Substitutions in an antibody Fv directed at an anti-sigma factor antagonist

The target was an anti-sigma factor antagonist from Streptosporangiaceae, possibly a single domain of the full protein. Its binding site comprised two largely helical stretches with adjoining loops, one mixing small polar and aliphatic side chains, the other bearing exposed arginines.

Target sequence: MTSQRQHLPVLAVSATLRDGVSIIHVAGELDLATAPTLRRHLRAATLPSAPPVLIVDVREVSFCDSVGLSELVLALHRSQTGGQRPMLSGQHRSLERPLYRTGLHNAFERHASCDAALRQVGVEAD

Starting Fv: VH: EVQLQQSGAELVRPGALVKLSCKASGFTIIYVFIHWVKQRPEQGLEWIGWILPLLDRTIYDPRFRGKASITADTSSNTAYLQLSSLTSEDAAVYYCATGLDLIHDVLDYWGQGTTLTVSA VL: DIQMTQSPSSLFASLGGKVTITCKASQDIFNYLAWFQHKPGKGPRLLIHYANELQPGIPSRFSGSGSGRDYSFSISNLEPEDIATYYCLQTNPQDTFGGGTKLEIK

Computed backbone of the complex, before any changes:
Amino acid sequence: MTSQRQHLPVLAVSATLRDGVSIIHVAGELDLATAPTLRRHLRAATLPSAPPVLIVDVREVSFCDSVGLSELVLALHRSQTGGQRPMLSGQHRSLERPLYRTGLHNAFERHASCDAALRQVGVEAD
Amino acid sequence: EVQLQQSGAELVRPGALVKLSCKASGFTIIYVFIHWVKQRPEQGLEWIGWILPLLDRTIYDPRFRGKASITADTSSNTAYLQLSSLTSEDAAVYYCATGLDLIHDVLDYWGQGTTLTVSA
Amino acid sequence: DIQMTQSPSSLFASLGGKVTITCKASQDIFNYLAWFQHKPGKGPRLLIHYANELQPGIPSRFSGSGSGRDYSFSISNLEPEDIATYYCLQTNPQDTFGGGTKLEIK
Repeated sequence: MTSQRQHLPVLAVSATLRDGVSIIHVAGELDLATAPTLRRHLRAATLPSAPPVLIVDVREVSFCDSVGLSELVLALHRSQTGGQRPMLSGQHRSLERPLYRTGLHNAFERHASCDAALRQVGVEAD
Repeated sequence: EVQLQQSGAELVRPGALVKLSCKASGFTIIYVFIHWVKQRPEQGLEWIGWILPLLDRTIYDPRFRGKASITADTSSNTAYLQLSSLTSEDAAVYYCATGLDLIHDVLDYWGQGTTLTVSA
Repeated sequence: DIQMTQSPSSLFASLGGKVTITCKASQDIFNYLAWFQHKPGKGPRLLIHYANELQPGIPSRFSGSGSGRDYSFSISNLEPEDIATYYCLQTNPQDTFGGGTKLEIK
């Protein structure tokens, strides 16, 4: 599904650290203009010193193009190869085909919500 | 202008190894799937595999595992197909192709093809 | 591993006529199917993607249809330039070409 772009692209990325878990909440539009903001947060969340579990929450993403998808795909791949336990929280149509085509859909856990992902790893949901 | 420029025709001996190149211009190969396709007159088109340089990930058709190796050099914006232990079955035209898009990878851009001849 | 059965393997047709080519997948491919034209000495040319979406610059006498496992490709008002071999390609998730259809025009 395609939506009209707003006058000024808006992306909100927040990072939450829990015991053993790094949560990256992504809201808004992922595209060329907003990719650097997302990249900065995802790089920090995949460093060797980062917690062993990574949750990327995409439930509030409203638009995602190929550039934005590339950043998400790269982060999930980096997390997996770096020995983290990557999780994707929420569903976004634009991710399903690239993940399926690369085979990465089998490389990380998928959960309906961030709360569900947290319960899976034994962290109290808010 | 989007273009895939392939290396020139190759004549090689059985048992040898050859490396074919596909240089891209007008876009960076980092963010796209680069596909390789084999064409023989009586066998039609056969998909060999792809590389996604962003992830340094390759996927092959099972019939080409052990025969083909796909790599990329992002600094030269070039993809490669290496074929080993060549036999007459490997004599073909080889194409590289791309769709320029992770979401809509539809193979609308093709190189001109490289003819590989295998002779004793 | 998805198999693609393309038929017929060859066709003879008259100028101005119409031909139809079919491809059947071994499982549902969710319209991730493309049609290509291939002429000797040239690279393949994409005509249709996503089963029925015509590429920019491709004449409307080319068309595609189908869903699930069963797909069709048609050329109407055949012209001499349409002499070629035609292939379907499924891309869900890995690529598989059909066997091809060689079109001859009298």

Residues were numbered sequentially along each chain, not by an antibody convention. Every structure and binding outcome described here came from computation, not experiment. Each variant was built from, and compared with, the current lead, which was initially the starting Fv.

Variant 1. Light-chain P93→A left predicted affinity essentially unchanged. The proline, in CDR-L3, had rested against target Y100 and made a backbone hydrogen bond to target R101. Alanine kept the former contact and lost the latter, while heavy-chain L102 gained a backbone bond to target S66. The proline ring seemed dispensable, but the substitution was not retained.

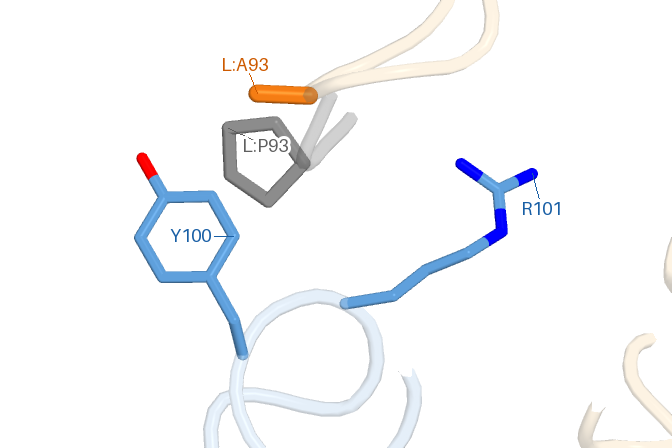
Light-chain P93→A beside target Y100 and R101, with the old side chain in gray, the new in orange and target residues in blue. Here and below, any dashes link polar atoms that lie close in one sampled model; the discussion ignores those that don't recur across predictions.

Variant 2. With light-chain F30→Y, predicted affinity was about the same. Neither aromatic residue made sustained contact with the target from this CDR-L1 position, so the added hydroxyl presumably had no partner. The starting Fv remained the current lead.

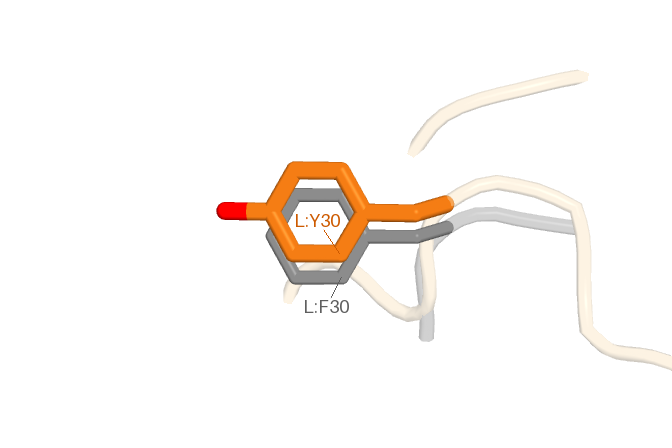
Light-chain F30→Y, with no target residue near enough to be drawn.

Variant 3. Light-chain Y32→L gave a far poorer predicted binder and was discarded. The CDR-L1 tyrosine had lain against target R97, whereas the leucine variant could not be placed reliably on the target. An aromatic face can support an arginine through stacking and cation–π attraction, which leucine probably could not replace.

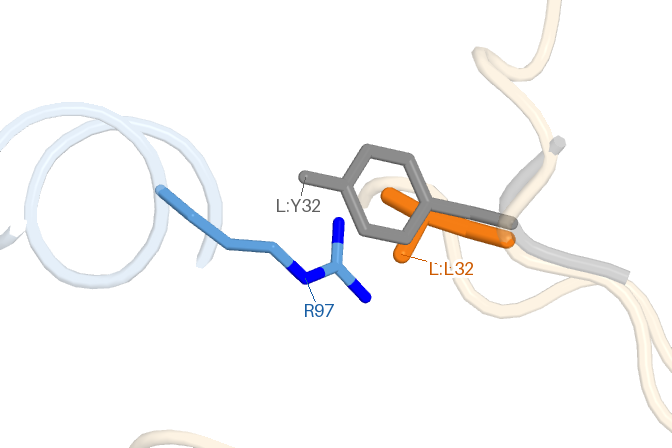
Light-chain Y32→L near target R97, with the variant superimposed on the earlier design's pose.

Variant 4. Predicted affinity decreased sharply with heavy-chain W50→D. The CDR-H2 tryptophan had covered target T102, and with aspartate the binding orientation became uncertain. A small charged group may have left a cavity and been costly to bury. Tryptophan was kept.

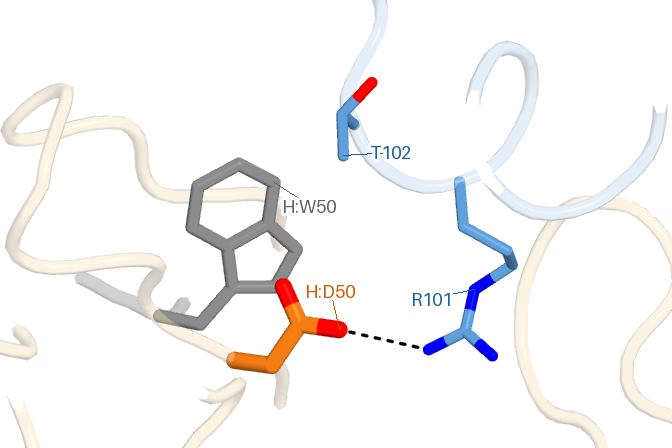
Heavy-chain W50→D near target R101 and T102.

Variant 5. Heavy-chain I103→F increased predicted affinity. In CDR-H3, isoleucine had touched target D65 and S66; phenylalanine kept these and also reached C64, L69, L95 and P98. The longer side chain apparently filled a hydrophobic recess between the two stretches of the site. Light-chain T91 also gained contact with target R101, and this variant became the current lead.

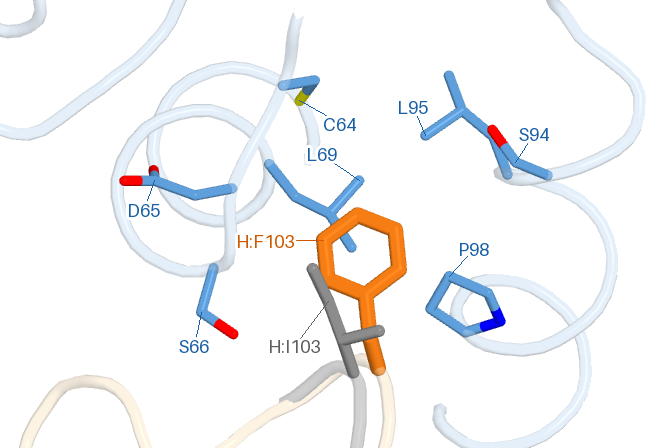
Heavy-chain I103→F among target C64, D65, S66, L69, L95 and P98.

Variant 6. After light-chain N92→V, predicted affinity was much lower. The CDR-L3 asparagine had hydrogen-bonded to target R97, while valine only grazed target Y100 and R101. The neighbouring light-chain T91 and P93 lost contacts with target R101, and heavy-chain L55 left target L74. Branching close to the backbone may have disturbed the loop, and the substitution was rejected.

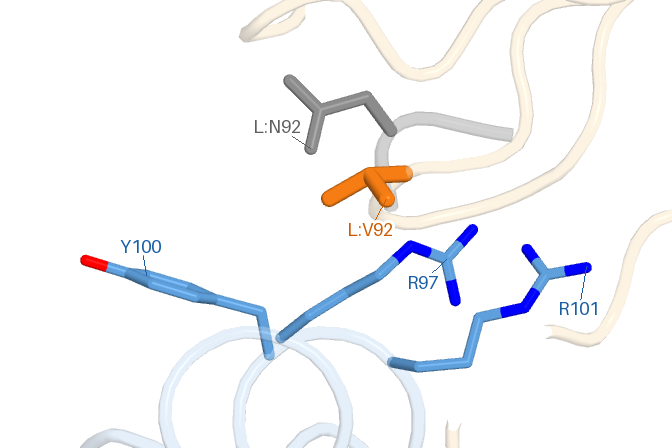
Light-chain N92→V beside target R97, Y100 and R101.

Variant 7. Light-chain P93→F made no appreciable difference to predicted affinity. Like alanine, phenylalanine met target Y100 without the backbone bond to R101. Light-chain N92 gained a backbone bond to target R97, while light-chain T91 lost its side-chain bond there and its contact with target R101. The position seemed tolerant of size, and proline stayed.

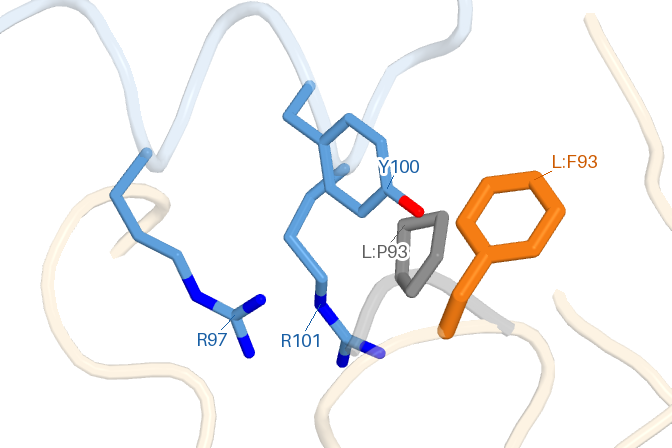
Light-chain P93→F beside target R97, Y100 and R101.

Variant 8. Heavy-chain F103→W yielded a poorer predicted binder. Tryptophan touched target S94 and P98 but gave up C64, D65, S66, L69 and L95, and heavy-chain D101 lost its hydrogen bond to target S66. The indole was probably too large for the recess, so phenylalanine was retained.

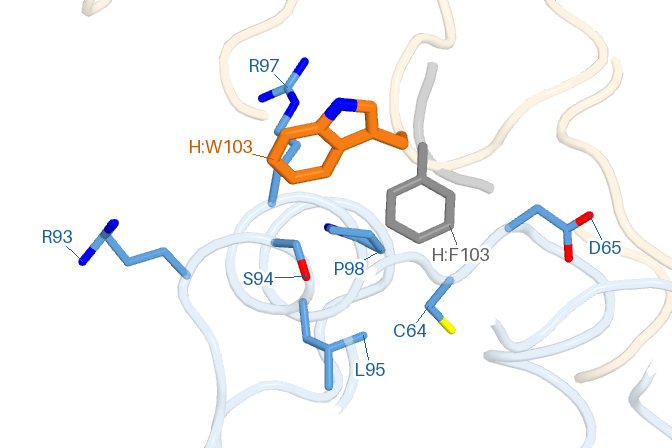
Heavy-chain F103→W among target C64, D65, S94, L95 and P98.

Variant 9. A large decrease in predicted affinity followed heavy-chain L102→W. This CDR-H3 leucine had contacted target L69 and S70 and bonded through its backbone to S66. Tryptophan spread onto target S66 and P98 but lost that bond. Heavy-chain D101 also lost its bond to target S66, and heavy-chain F103 shifted from target S66 and L95 toward S94. The extra bulk seemed to unseat its neighbours, and the variant was dropped.

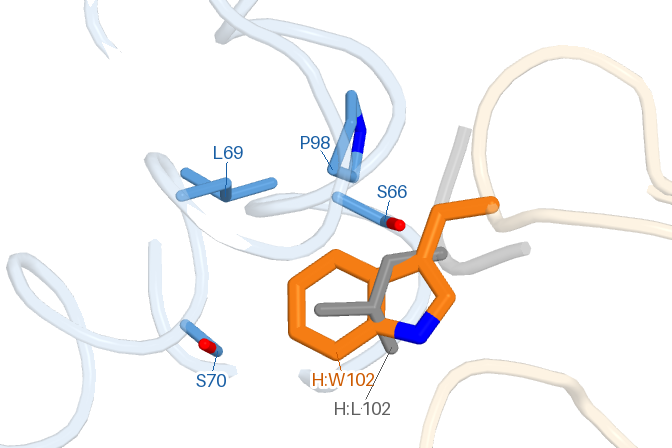
Heavy-chain L102→W against target S66, L69, S70 and P98.

Variant 10. Heavy-chain F33→H produced a better predicted binder. The CDR-H1 phenylalanine had lain against target R101 and T102. Histidine stayed on R101 and hydrogen-bonded to its backbone, while heavy-chain L52 took up contact with target T102. A ring able to satisfy a backbone polar group evidently suited this spot, despite losses elsewhere, including the bond from heavy-chain D101 to target S66. This became the current lead.

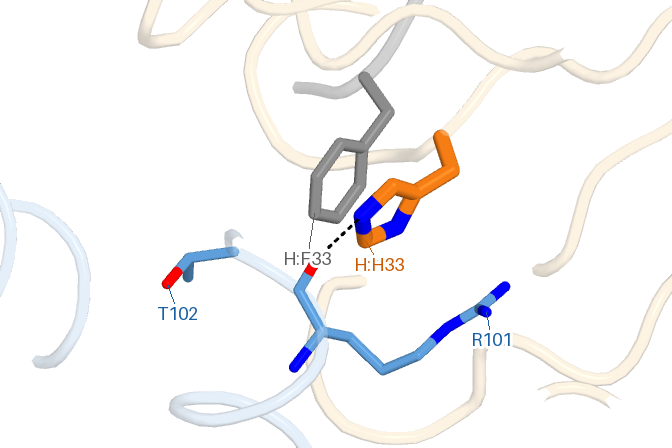
Heavy-chain F33→H beside target R101 and T102.

Variant 11. Predicted affinity was lower with heavy-chain D101→N. Both residues made only marginal contact with target S66 from CDR-H3, so direct contacts did not explain the result. Heavy-chain H33 lost its bond to the target R101 backbone and CDR-H2 contacts were rearranged, suggesting an indirect effect of removing the charge. Aspartate was kept.

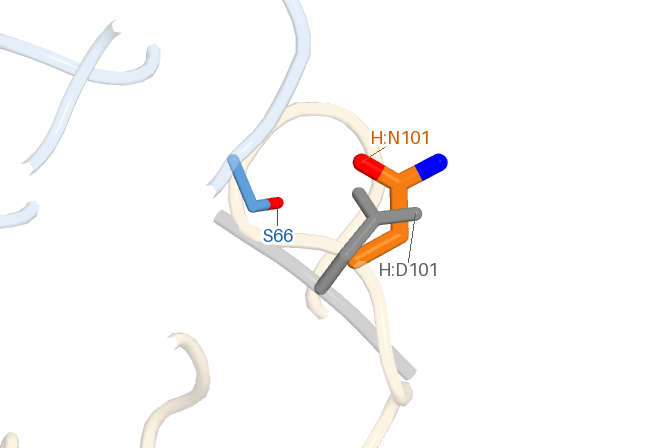
Heavy-chain D101→N near target S66.

Variant 12. Together, heavy-chain L102→T and light-chain N92→T greatly decreased predicted affinity. The heavy-chain threonine lost leucine's backbone bond to target S66 and its packing against L69. The light-chain threonine touched target Y100 and bonded through its backbone to R101, where asparagine had by then only skimmed R97 and Y100. Either the shorter side chain in CDR-H3 or the branched one in CDR-L3 could have been responsible, and neither was retained.

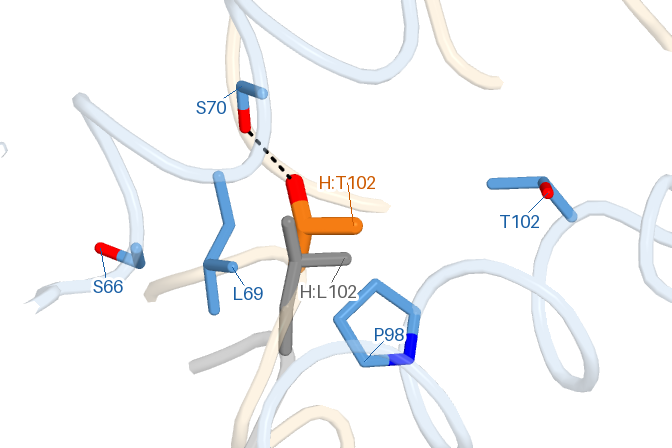
Heavy-chain L102→T, one of the paired substitutions, near target S66, L69, S70, P98 and T102.

Variant 13. Predicted affinity increased with heavy-chain L55→I. At this CDR-H2 position, isoleucine preserved leucine's contacts with target V73, H77 and L104 and added L74, while heavy-chain W50 regained target T102. The isomer's shape probably matched this largely hydrophobic patch more closely. The variant became the current lead.

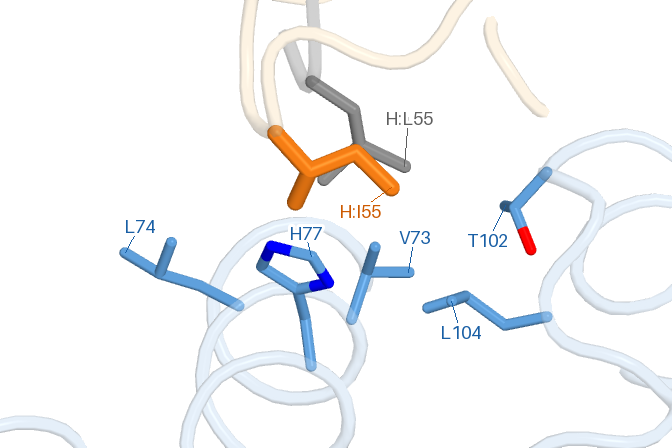
Heavy-chain L55→I against target V73, L74, H77 and L104.

Variant 14. Heavy-chain F103→L gave a comparable predicted binder. Leucine lost target C64 and L95 but held D65, S66, L69 and P98. Aromaticity thus appeared less important than reaching both L69 and P98, which neither isoleucine nor tryptophan had done. Phenylalanine remained in place.

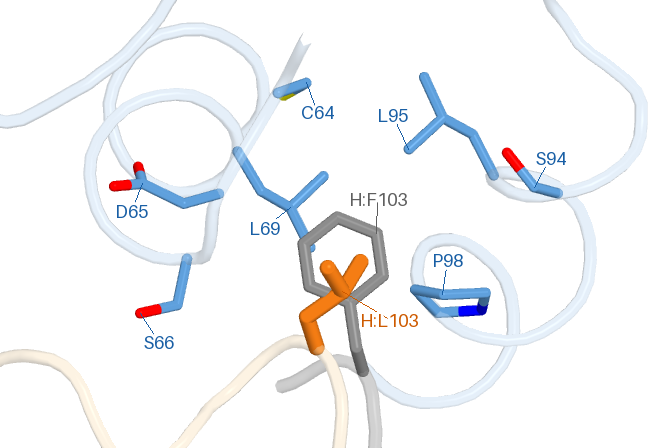
Heavy-chain F103→L among target C64, D65, S66, L69, L95 and P98.

Variant 15. Predicted affinity was higher with heavy-chain Y31→R and light-chain N92→G combined. In CDR-H1, arginine kept tyrosine's contact with target S70 and extended to V67. In CDR-L3, glycine replaced asparagine's slight contacts with a backbone bond to target R101. Heavy-chain D105 also gained packing and a backbone bond to that arginine, and heavy-chain L102 met target S70. Similar backbone bonds had appeared in variant 12, so they alone were unlikely to explain the gain. Arginine's reach or glycine's flexibility may have helped, but their effects were not separated, and both were carried forward.

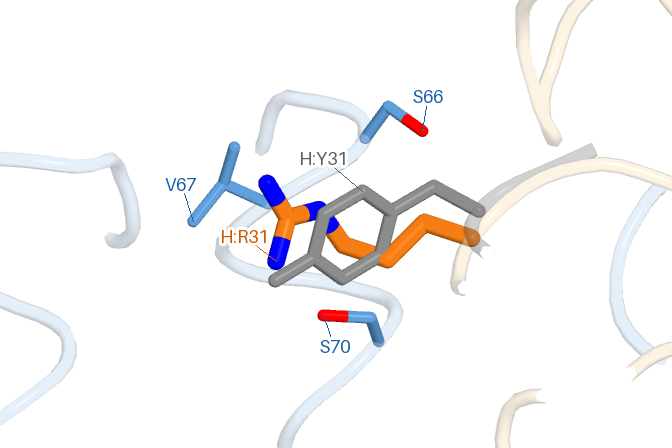
Heavy-chain Y31→R, one of the paired substitutions, near target S66, V67 and S70.

Variant 15 was the best design overall and a far better predicted binder than the starting Fv, with a confidently modelled interface. It carried heavy-chain Y31→R, F33→H, L55→I and I103→F, together with light-chain N92→G.

Final Fv: VH: EVQLQQSGAELVRPGALVKLSCKASGFTIIRVHIHWVKQRPEQGLEWIGWILPLIDRTIYDPRFRGKASITADTSSNTAYLQLSSLTSEDAAVYYCATGLDLFHDVLDYWGQGTTLTVSA VL: DIQMTQSPSSLFASLGGKVTITCKASQDIFNYLAWFQHKPGKGPRLLIHYANELQPGIPSRFSGSGSGRDYSFSISNLEPEDIATYYCLQTGPQDTFGGGTKLEIK

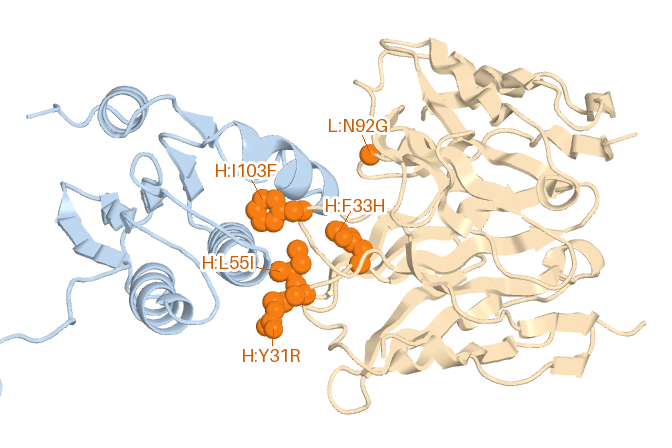
The final complex, with the target in pale blue, the binder in pale orange and side chains differing from the start as orange spheres.

Overall, the predictions favored well-fitted hydrophobic side chains: phenylalanine or leucine at heavy-chain 103 between target L69 and P98, leucine at heavy-chain 102, and isoleucine at heavy-chain 55 over target V73 and L74. They also favored keeping heavy-chain W50 on target T102, light-chain Y32 on target R97, and the acidic heavy-chain D101 near target S66. Target R101 was the polar centre of the modelled interface, with heavy-chain H33 bonding to its backbone and heavy-chain D105 and light-chain D95, neither of them varied, forming salt bridges. Heavy-chain R31 and light-chain G92 were supported only as a pair, while light-chain 30 and 93 tolerated the substitutions tried. The predictions argued against tryptophan at heavy-chain 102 or 103, aspartate at heavy-chain 50, asparagine at heavy-chain 101, leucine at light-chain 32, and valine, or possibly any β-branched residue, at light-chain 92.